User: The target is the bacterial phosphocarrier protein HPr: MTRKPHAQQPANGHAVVKDLTIVNRFGIHARPAALFVRTASQFACDIEVEKNGSTVSAKSIMGLLTLEGSQGSVIRIRARGADAKEAVAALQELIEKKFYED

The starting nanobody, numbered sequentially along its chain: QVQLQQSGGGLVQAGGSLRLSCAASGRTASKLFIGWFRQAPGKEREFVGGINWNGGSITYADSVRGRFTISRDDAKATVYLQMNSLKPEDTAVYYCATDNPDVTSDDVHANLIWGQGTQVTVSS

Co-folded model of the target and the binder:
């Protein structure tokens, strides 16, 4: 049984949490949002993105668009599950590479 | 599955107002993030604004902030776009959209379920 009530929630289960700054010029508009969702969807873990008290799934395009992730804003990524570290690392790299936008 | 039916739209003079409606039907119609996009001739669809299913988060594109208001009626599973102080630049086909959980693609349009579109024309 891979799911343990105790081990998954308080310790990660430990949530992998990372604050990342959006650095691409136009922020999370439709194309970056689609790339973010595609990247996040490669992982089984639950991934949430928070900004200014609003929390949305990293696997929802509409959620990401409503978050207003403009250049310079800080988002918090919170991932829970066995592949959480890998998921956060992948999303960090995507952001650092400016969503592959010129 | 989920279907989005739009209504409203039409021709209005600059400075006027219109209200668009987007009614959701299907299995989870009352728990959708629904947003509005628009597409002017020769341009890409652009995000206009959106509202989450719990009503706690409403977002607007800068070009419409202060002029457009998004609201929802949970009983009717309907989201509204109230457009005030309309300008000729607002002329476009307006679409409502929601996530398509069954598709993950780098094509943003394929990742969404779309309403049929409604023309808004603002004359000077």
């Amino acid at each position: 049984m891979t799911r343990k009530p105790h081990a998954q929630q308080p310790a990660n289960g430990h949530a992998v949490v990372k604050d990342l700054t959006i650095v691409n010029r136009f922020g999370i508009h439709a194309r970056p949002a689609a790339l973010f969702v595609r990247t996040a969807s490669q992982f089984a873990c639950d991934i949430e993105v928070e900004k200014n008290g609003s929390t949305v799934s990293a696997k929802s395009i509409m959620g990401l668009l409503t978050l207003e992730g403009s250049q310079g804003s800080v988002i918090r990524i919170r991932a829970r599950g066995a592949d959480a570290k890998e998921a956060v690392a992948a999303l960090q790299e995507l952001i650092e590479k400016k969503f592959y936008e010129d | 599955q989920v279907q989005l039916q739009q209504s409203g739209g039409g021709l209005v003079q600059a400075g006027g107002s219109l209200r668009l409606s987007c009614a959701a039907s299907g299995r989870t119609a009352s728990k959708l993030f629904i947003g509005w996009f628009r597409q002017a001739p020769g341009k890409e669809r652009e995000f206009v604004g959106g509202i989450n299913w719990n009503g706690g988060s409403i977002t607007y594109a800068d070009s419409v902030r202060g002029r457009f208001t998004i609201s929802r009626d949970d009983a009717k599973a309907t989201v509204y776009l109230q457009m005030n102080s309309l300008k000729p630049e607002d002329t476009a086909v307006y679409y409502c959209a929601t996530d398509n959980p069954d598709v993950t693609s780098d094509d943003v349009h394929a990742n969404l379920i779309w309403g049929q579109g409604t023309q808004v024309t603002v004359s000077s």

Advisor: All structures and binding effects here are predictions from modeling, not measurements.

User: What happens with the binder's phenylalanine 33 to arginine and aspartate 99 to phenylalanine? Phe33 rests on the target's Met62 and Gly63, while Asp99 hydrogen-bonds to its Ser60 and the backbone of Ile61 and Met62.

Advisor: Predicted affinity falls sharply, and no reliable binding pose emerges. Phenylalanine cannot replace the aspartate's hydrogen bonds, and arginine may suit the methionine poorly.

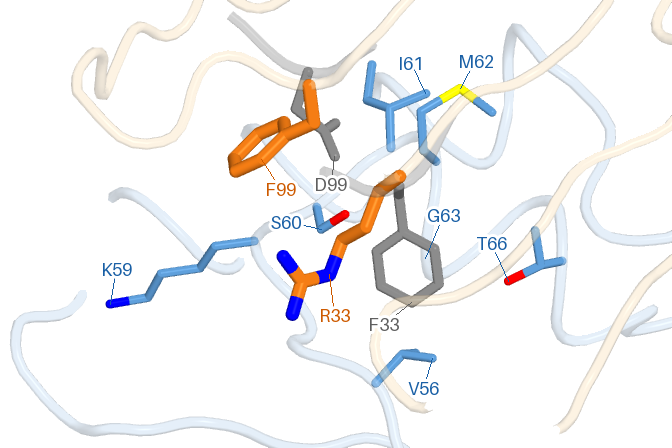
Phenylalanine 33 to arginine and aspartate 99 to phenylalanine, overlaid on the parent's pose near Ser60 and Met62, with old side chains gray, new ones orange and target residues blue. These views use one predicted model apiece and draw its polar contacts as dashes; some don't hold up in repeat predictions, and the text doesn't count them.

User: What about phenylalanine 33 to aspartate, asparagine 52 to serine, threonine 104 to valine and valine 108 to lysine? Asn52 has no steady partner, Thr104 meets the target's Arg38, and Val108 its Ala30.

Advisor: This variant ranks lower. Asp33 keeps the target's Met62 but loses Gly63, and Val104 adds Ser41. Lys108 reaches the target's Arg31, where neighboring positive charges may be unfavorable.

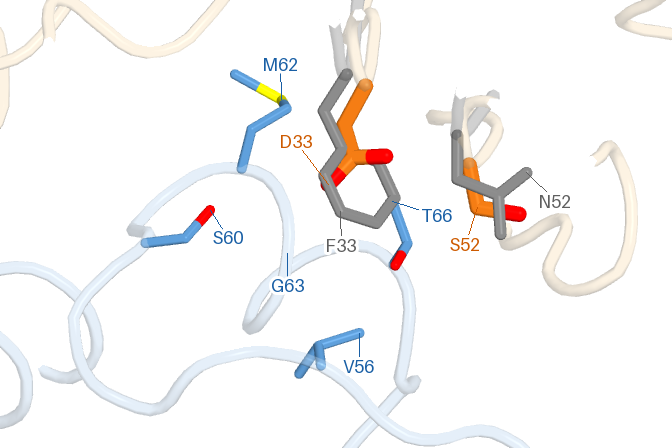
Phenylalanine 33 to aspartate and asparagine 52 to serine, near the target's Met62 and Thr66.

User: And aspartate 106 to serine with asparagine 111 to tyrosine? Asp106 lies against the target's Leu35 and Arg38, Asn111 against its Ile61.

Advisor: Predicted affinity falls. Tyr111 adds contacts with the target's Ala34, Val37 and Arg38, but Ser106 only grazes Arg38 and the binder's Thr104 loses it. Weaker packing along that helix may outweigh the gains.

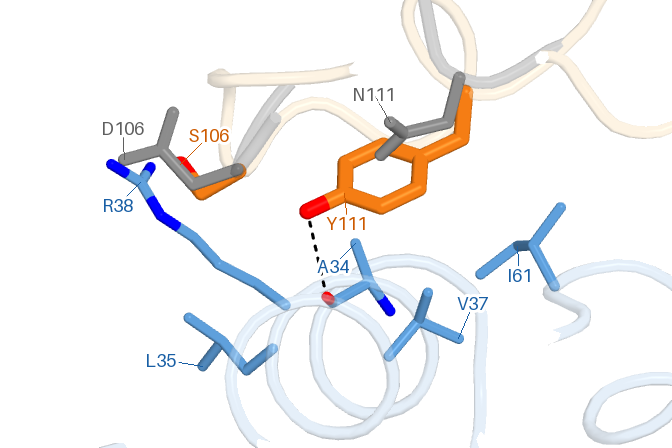
Aspartate 106 to serine and asparagine 111 to tyrosine, beside the target's Ala34, Leu35 and Arg38.

User: How do glycine 50 to isoleucine and serine 57 to histidine fare? The old residues just brush the target's Thr66 and Ser54, respectively.

Advisor: They rank far lower, with no dependable pose. Both add bulk to the CDR2 loop, which may have little room against the target.

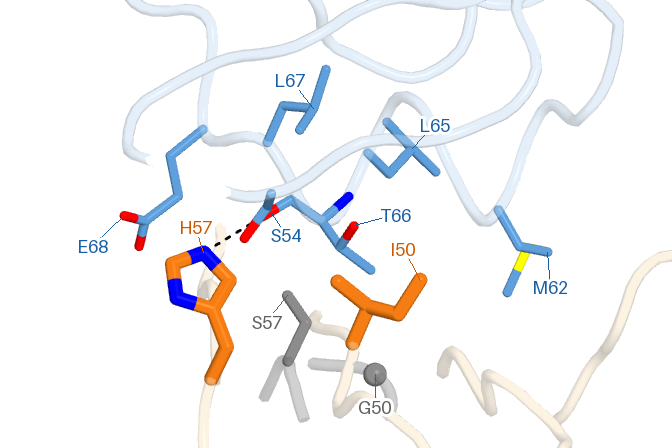
Glycine 50 to isoleucine and serine 57 to histidine, near the target's Ser54 and Thr66.

User: Suppose phenylalanine 33 to aspartate comes with isoleucine 34 to valine. Ile34 hardly reaches the target's Met62, which Phe33 covers.

Advisor: Predicted affinity is essentially unchanged. Asp33 again keeps the target's Met62 and loses Gly63, while Val34 stays peripheral. The aromatic ring seems dispensable in this setting.

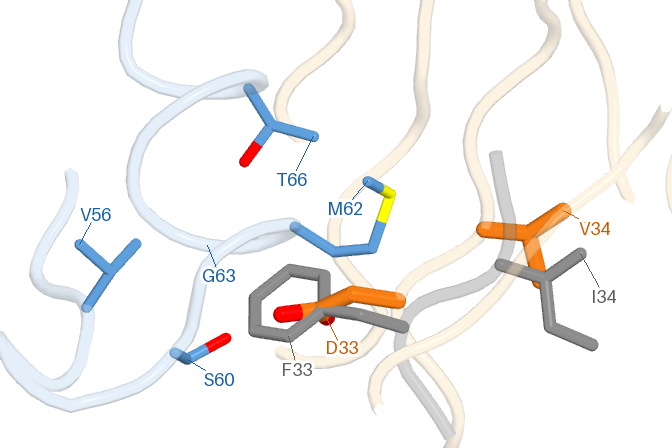
Phenylalanine 33 to aspartate and isoleucine 34 to valine, near the target's Met62 and Gly63.

User: What of phenylalanine 33 to tyrosine and leucine 112 to lysine? Leu112 sits on the target's Ile61 and Met62, and Phe33 shares that methionine.

Advisor: The ranking drops steeply, and the model cannot place the binder with confidence. A charge against two hydrophobic side chains is a plausible cause, though tyrosine's added hydroxyl could also interfere.

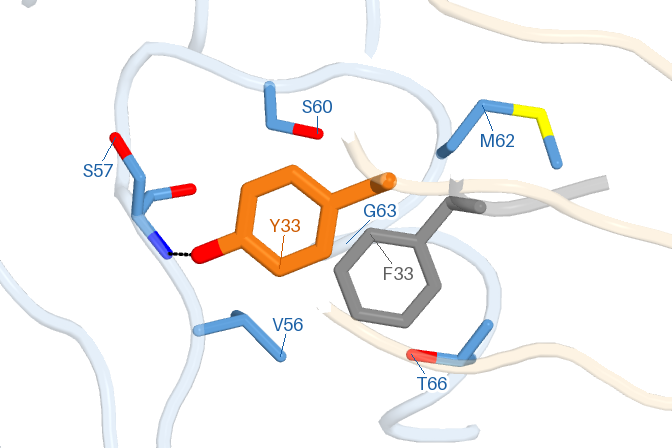
Phenylalanine 33 to tyrosine, near the target's Ser60, Met62 and Gly63.

User: Consider threonine 104 to valine and valine 108 to leucine, which start out against the target's Arg38 and Ala30, respectively.

Advisor: The variant ranks about level with the parent. Val104 adds the target's Ser41 and Leu108 adds its Ile61, but these modest changes bring no clear benefit.

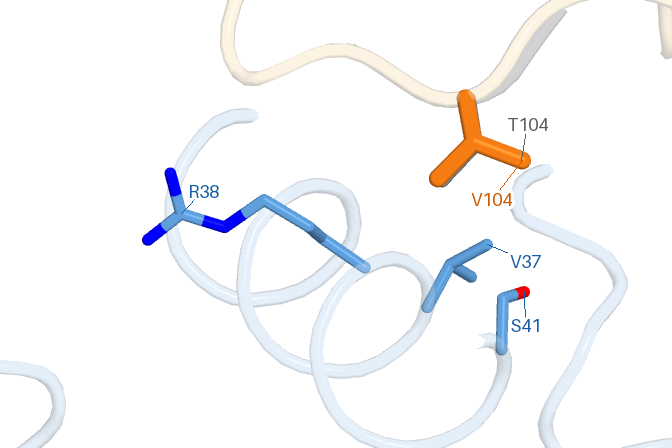
Threonine 104 to valine, beside the target's Arg38 and Ser41.

User: And threonine 104 to valine with aspartate 106 to leucine? Both old residues touch the target's Arg38, and Asp106 also its Leu35.

Advisor: Predicted affinity rises, and this becomes the parent. Val104 meets the target's Arg38 and Ser41, while Leu106 keeps the aspartate's partners. Leucine probably suits Leu35 and the hydrocarbon stretch of Arg38 better, although it is not tested alone.

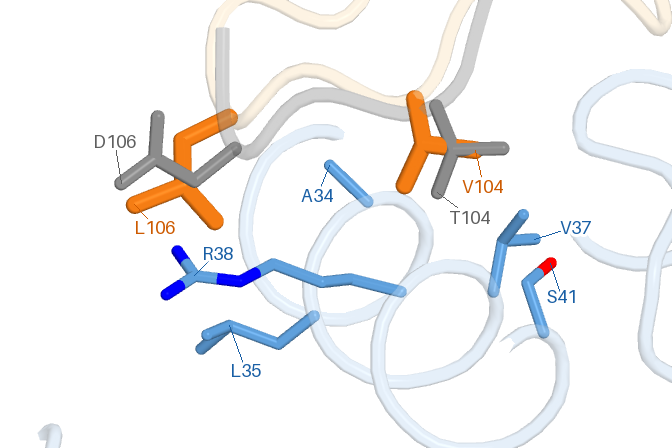
Threonine 104 to valine and aspartate 106 to leucine, against the target's Leu35, Arg38 and Ser41.

User: What about phenylalanine 33 to histidine and asparagine 52 to serine? Phe33 now touches the target's Val56, Met62, Gly63 and Thr66, and Asn52 skims its Thr55 and Val56.

Advisor: This ranks higher, so both substitutions carry forward. His33 keeps all those partners except Thr66, which Ser52 grazes and the binder's Ser57 now leans on. The smaller side chains may let CDR2 settle closer.

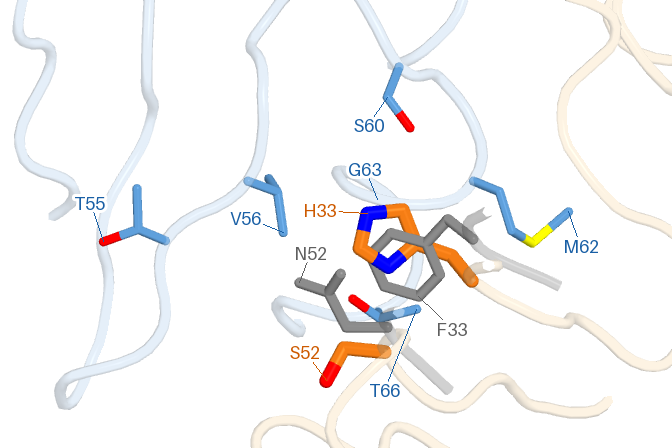
Phenylalanine 33 to histidine and asparagine 52 to serine, near the target's Val56, Met62 and Thr66.

User: Take threonine 28 to asparagine, isoleucine 51 to arginine, glycine 56 to arginine and threonine 59 to asparagine. Thr28 has no steady contact, Ile51 brushes the target's Thr66, and Gly56 makes a backbone hydrogen bond to its Ser54. Thr59 bonds to Thr66's backbone and touches Glu68.

Advisor: Predicted affinity rises, making this the new parent. Asn59 bonds to the backbone of the target's Leu65 instead, and the binder's Ser57 gains a hydrogen bond to Thr66. Asn28 stays clear and both arginines make only glancing contact. The rearranged bonds may explain the gain, but no single substitution can be credited.

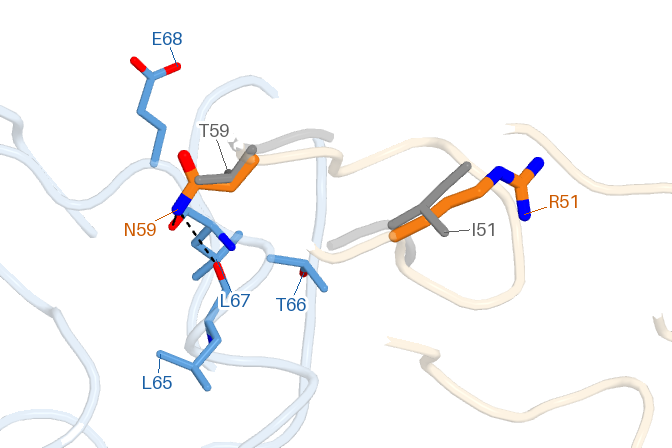
Isoleucine 51 to arginine and threonine 59 to asparagine, beside the target's Leu65, Thr66 and Glu68.

User: How about aspartate 99 to tyrosine and serine 105 to glutamate? Asp99 bonds to the target's Ser60 and the backbone just beyond it, while Ser105 scarcely meets its Ala34.

Advisor: The variant ranks far lower and has no trustworthy pose. Both aromatic replacements of Asp99 accompany this result, suggesting that the site needs a compact hydrogen-bond acceptor.

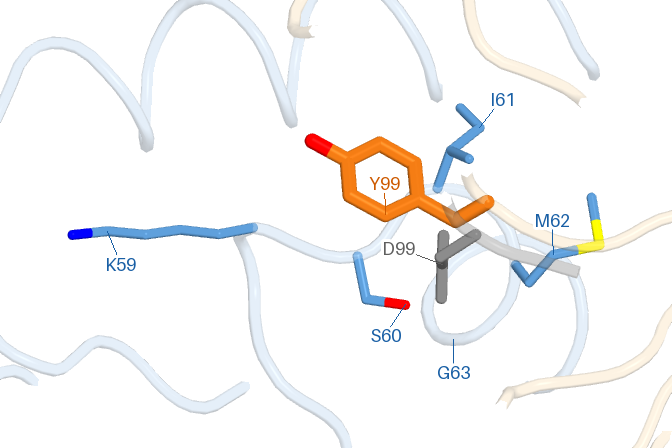
Aspartate 99 to tyrosine, near the target's Ser60, Ile61 and Met62.

User: What follows from serine 52 to arginine, arginine 56 to glycine, serine 57 to threonine and isoleucine 58 to leucine? Ser57 hydrogen-bonds to the target's Thr66 and Leu67. Ser52 and Ile58 graze Thr66, and Arg56 grazes the target's Gly53 and Ser54.

Advisor: A large fall in predicted affinity. Arg52 bonds to the target's Ser54 and Thr66, but Gly56 and Thr57 have no steady contact. The new bonds apparently cannot replace those of Ser57.

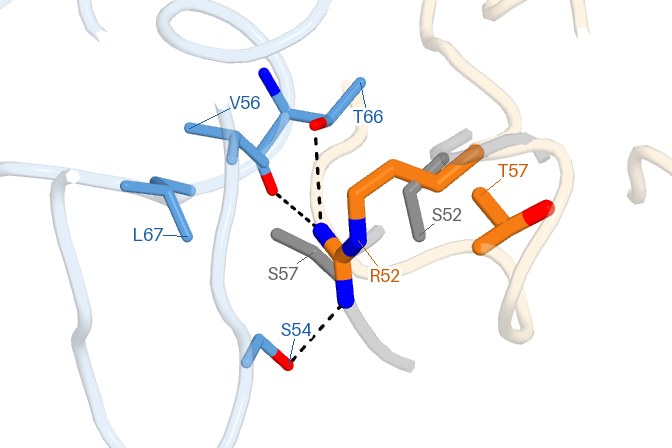
Serine 52 to arginine and serine 57 to threonine, near the target's Ser54, Thr66 and Leu67.

User: And glycine 50 to tyrosine, asparagine 59 to serine, alanine 97 to proline and leucine 112 to threonine? On the target, Gly50 skims Thr66, Asn59 bonds to Leu65, Ala97 brushes Met62, and Leu112 covers Ile61 and Met62.

Advisor: This ranks much lower, and the binder shifts position. Tyr50 takes up the target's Met62 and Gly63, which His33 loses. Ser59 moves to the target's Ser54, and Thr112 disengages. The tyrosine's bulk may force the rearrangement.

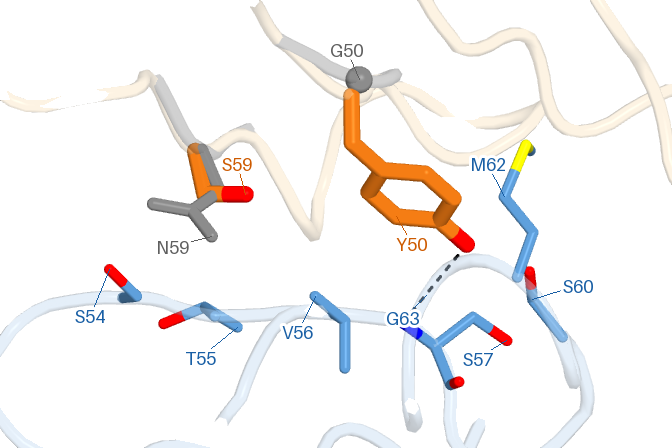
Glycine 50 to tyrosine and asparagine 59 to serine, with the parent overlaid on the new pose near the target's Ser54, Met62 and Gly63.

User: What about histidine 33 to aspartate with valine 108 to leucine? His33 touches the target's Met62 and Gly63, Val108 its Ala30 and Ile61.

Advisor: Predicted affinity falls steeply. Leu108 keeps the same partners, but Asp33 loses Gly63 and the binder's Ser57 stops packing against Thr66. Each substitution appeared earlier in a neutral variant, so the effect may depend on the parent; the contacts do not explain its size.

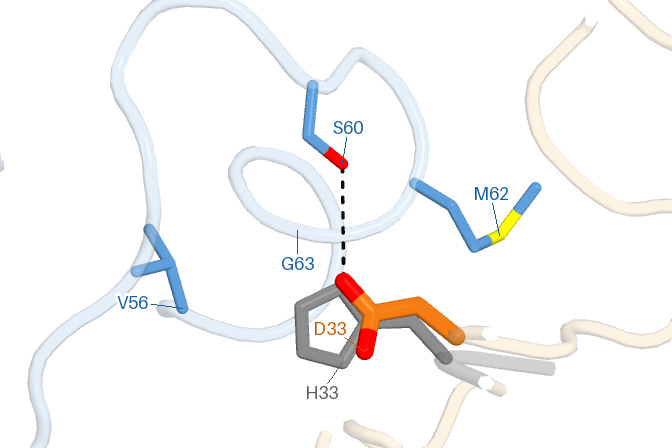
Histidine 33 to aspartate, beside the target's Met62 and Gly63.

User: How do asparagine 59 to methionine and serine 105 to arginine compare? Asn59 bonds to the target's Leu65 backbone and touches Thr66 and Glu68; Ser105 grazes its Ala34.

Advisor: They rank below the parent. Met59 keeps the packing but not the bond, and Arg105 stays marginal. The binder's Ser57 trades its bonds to Thr66 for one to the target's Ser54, so a disturbed polar network is the likely cost.

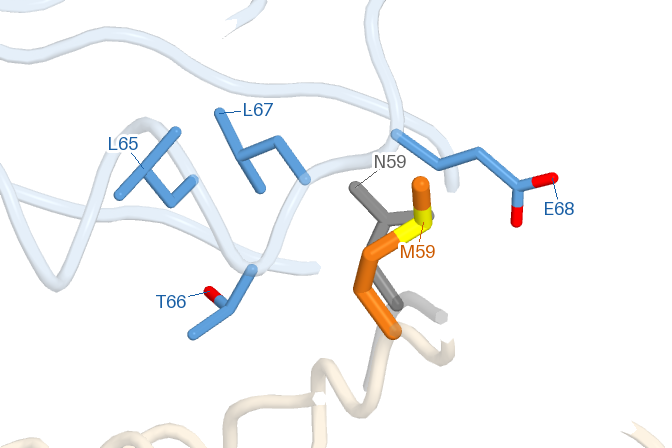
Asparagine 59 to methionine, beside the target's Leu65, Thr66 and Glu68.

User: Consider serine 52 to glutamine, isoleucine 58 to aspartate, leucine 106 to arginine and asparagine 111 to leucine. Ser52 and Ile58 brush the target's Thr66, Leu106 rests on its Leu35 and Arg38, and Asn111 on its Ile61.

Advisor: Predicted affinity falls. Arg106 loses the target's Leu35 and sits near Arg38, which probably repels it. Gln52 bonds to Thr66 while the binder's Ser57 loses a bond there. Leu111 adds the target's Ala34, evidently without compensating.

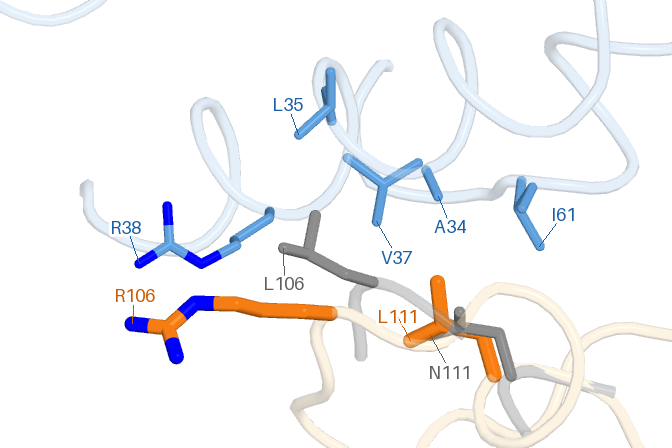
Leucine 106 to arginine and asparagine 111 to leucine, near the target's Ala34, Leu35 and Arg38.

User: And arginine 51 to isoleucine with serine 52 to phenylalanine? Both old residues only skim the target's Thr66.

Advisor: The ranking falls a long way. Phe52 spreads across the target's Ser54, Val56, Thr66 and Leu67, yet the binder's Ser57 loses packing and a bond at Thr66. The ring may crowd it out, though the reversion at 51 could contribute.

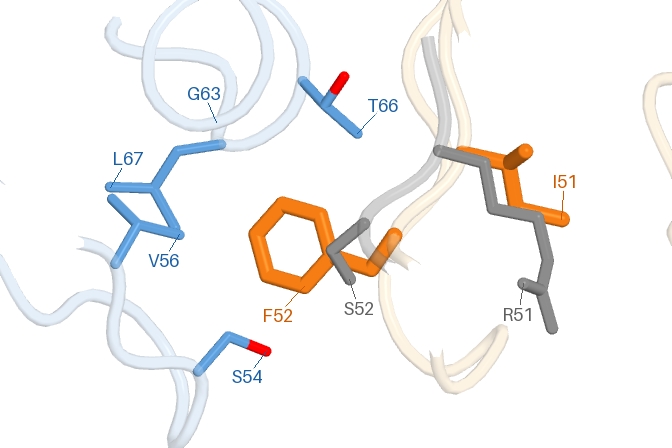
Arginine 51 to isoleucine and serine 52 to phenylalanine, near the target's Val56, Thr66 and Leu67.

User: What of glycine 50 to serine and alanine 97 to proline? Gly50 lightly touches the target's Thr66, and Ala97 its Met62.

Advisor: This variant ranks far lower. The binder's Ser50 and His33 now bond to Thr66, while its Ser57 loses its bonds there. Even a small side chain at 50 may disrupt this arrangement, or Pro97, now against Met62, may distort the base of CDR3.

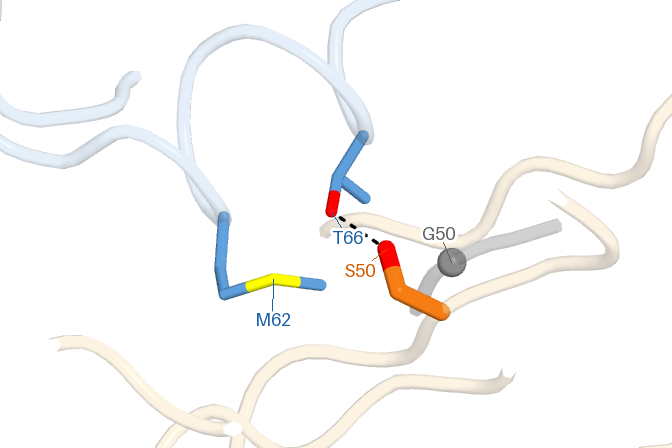
Glycine 50 to serine, near the target's Met62 and Thr66.

User: How about serine 57 to aspartate and leucine 106 to glutamine? Ser57 bonds to the target's Thr66 and Leu67, and Leu106 lies on its Leu35 and Arg38.

Advisor: Predicted affinity drops sharply. Asp57 bonds only to the target's Ser54, probably in part because it cannot donate a hydrogen bond as serine does. Gln106 keeps the leucine's partners but offers a less hydrophobic surface.

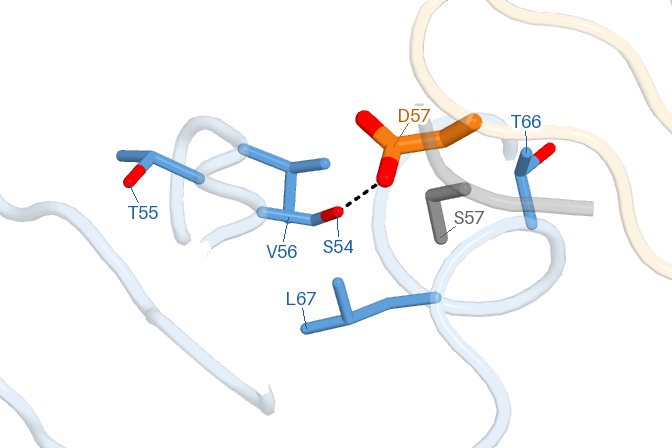
Serine 57 to aspartate, near the target's Ser54, Thr66 and Leu67.

User: Which design ranks highest overall?

Advisor: The parent carrying Asn28, His33, Arg51, Ser52, Arg56, Asn59, Val104 and Leu106 ranks far above the start, with a confidently predicted interface.

Its sequence: QVQLQQSGGGLVQAGGSLRLSCAASGRNASKLHIGWFRQAPGKEREFVGGRSWNGRSINYADSVRGRFTISRDDAKATVYLQMNSLKPEDTAVYYCATDNPDVVSLDVHANLIWGQGTQVTVSS

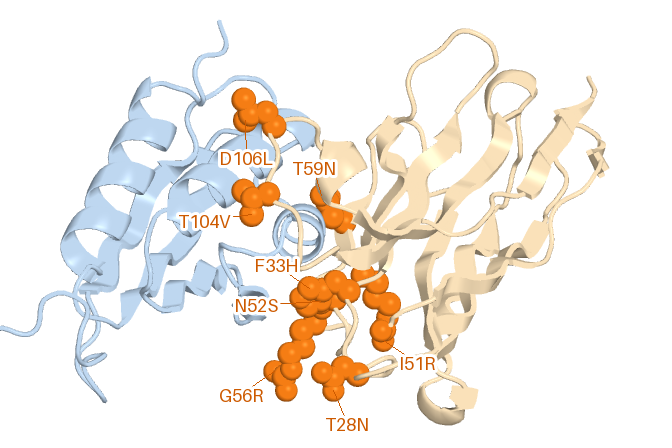
The final complex, with HPr pale blue, the nanobody pale orange and substituted side chains as orange spheres.

User: So what does HPr want from a binder?

Advisor: The predictions favor covering the target's Ile61, Met62 and Leu65 with the binder's His33, Phe37, Phe47 and Leu112, with compact Asp99 accepting hydrogen bonds at the target's Ser60 and the adjoining backbone. Along the neighboring helix, they favor hydrophobic side chains: Val104 and Leu106 against the target's Leu35, Arg38 and Ser41, and Val108 against its Ala30.

Around the target's Thr66, they favor small polar residues. The binder's Ser57 and Asn59 supply hydrogen bonds, Gly50 and Ser52 seem to leave room for them, and Arg65 forms a salt bridge with the target's Glu68.

Since substitutions always come in groups, the warnings are inferences too. The predictions argue against aromatics at the binder's position 99, polar residues at 112, positive charge near the target's Arg31 or Arg38, and added bulk at the binder's 50, 52 or 57, where new contacts repeatedly come at the expense of existing hydrogen bonds.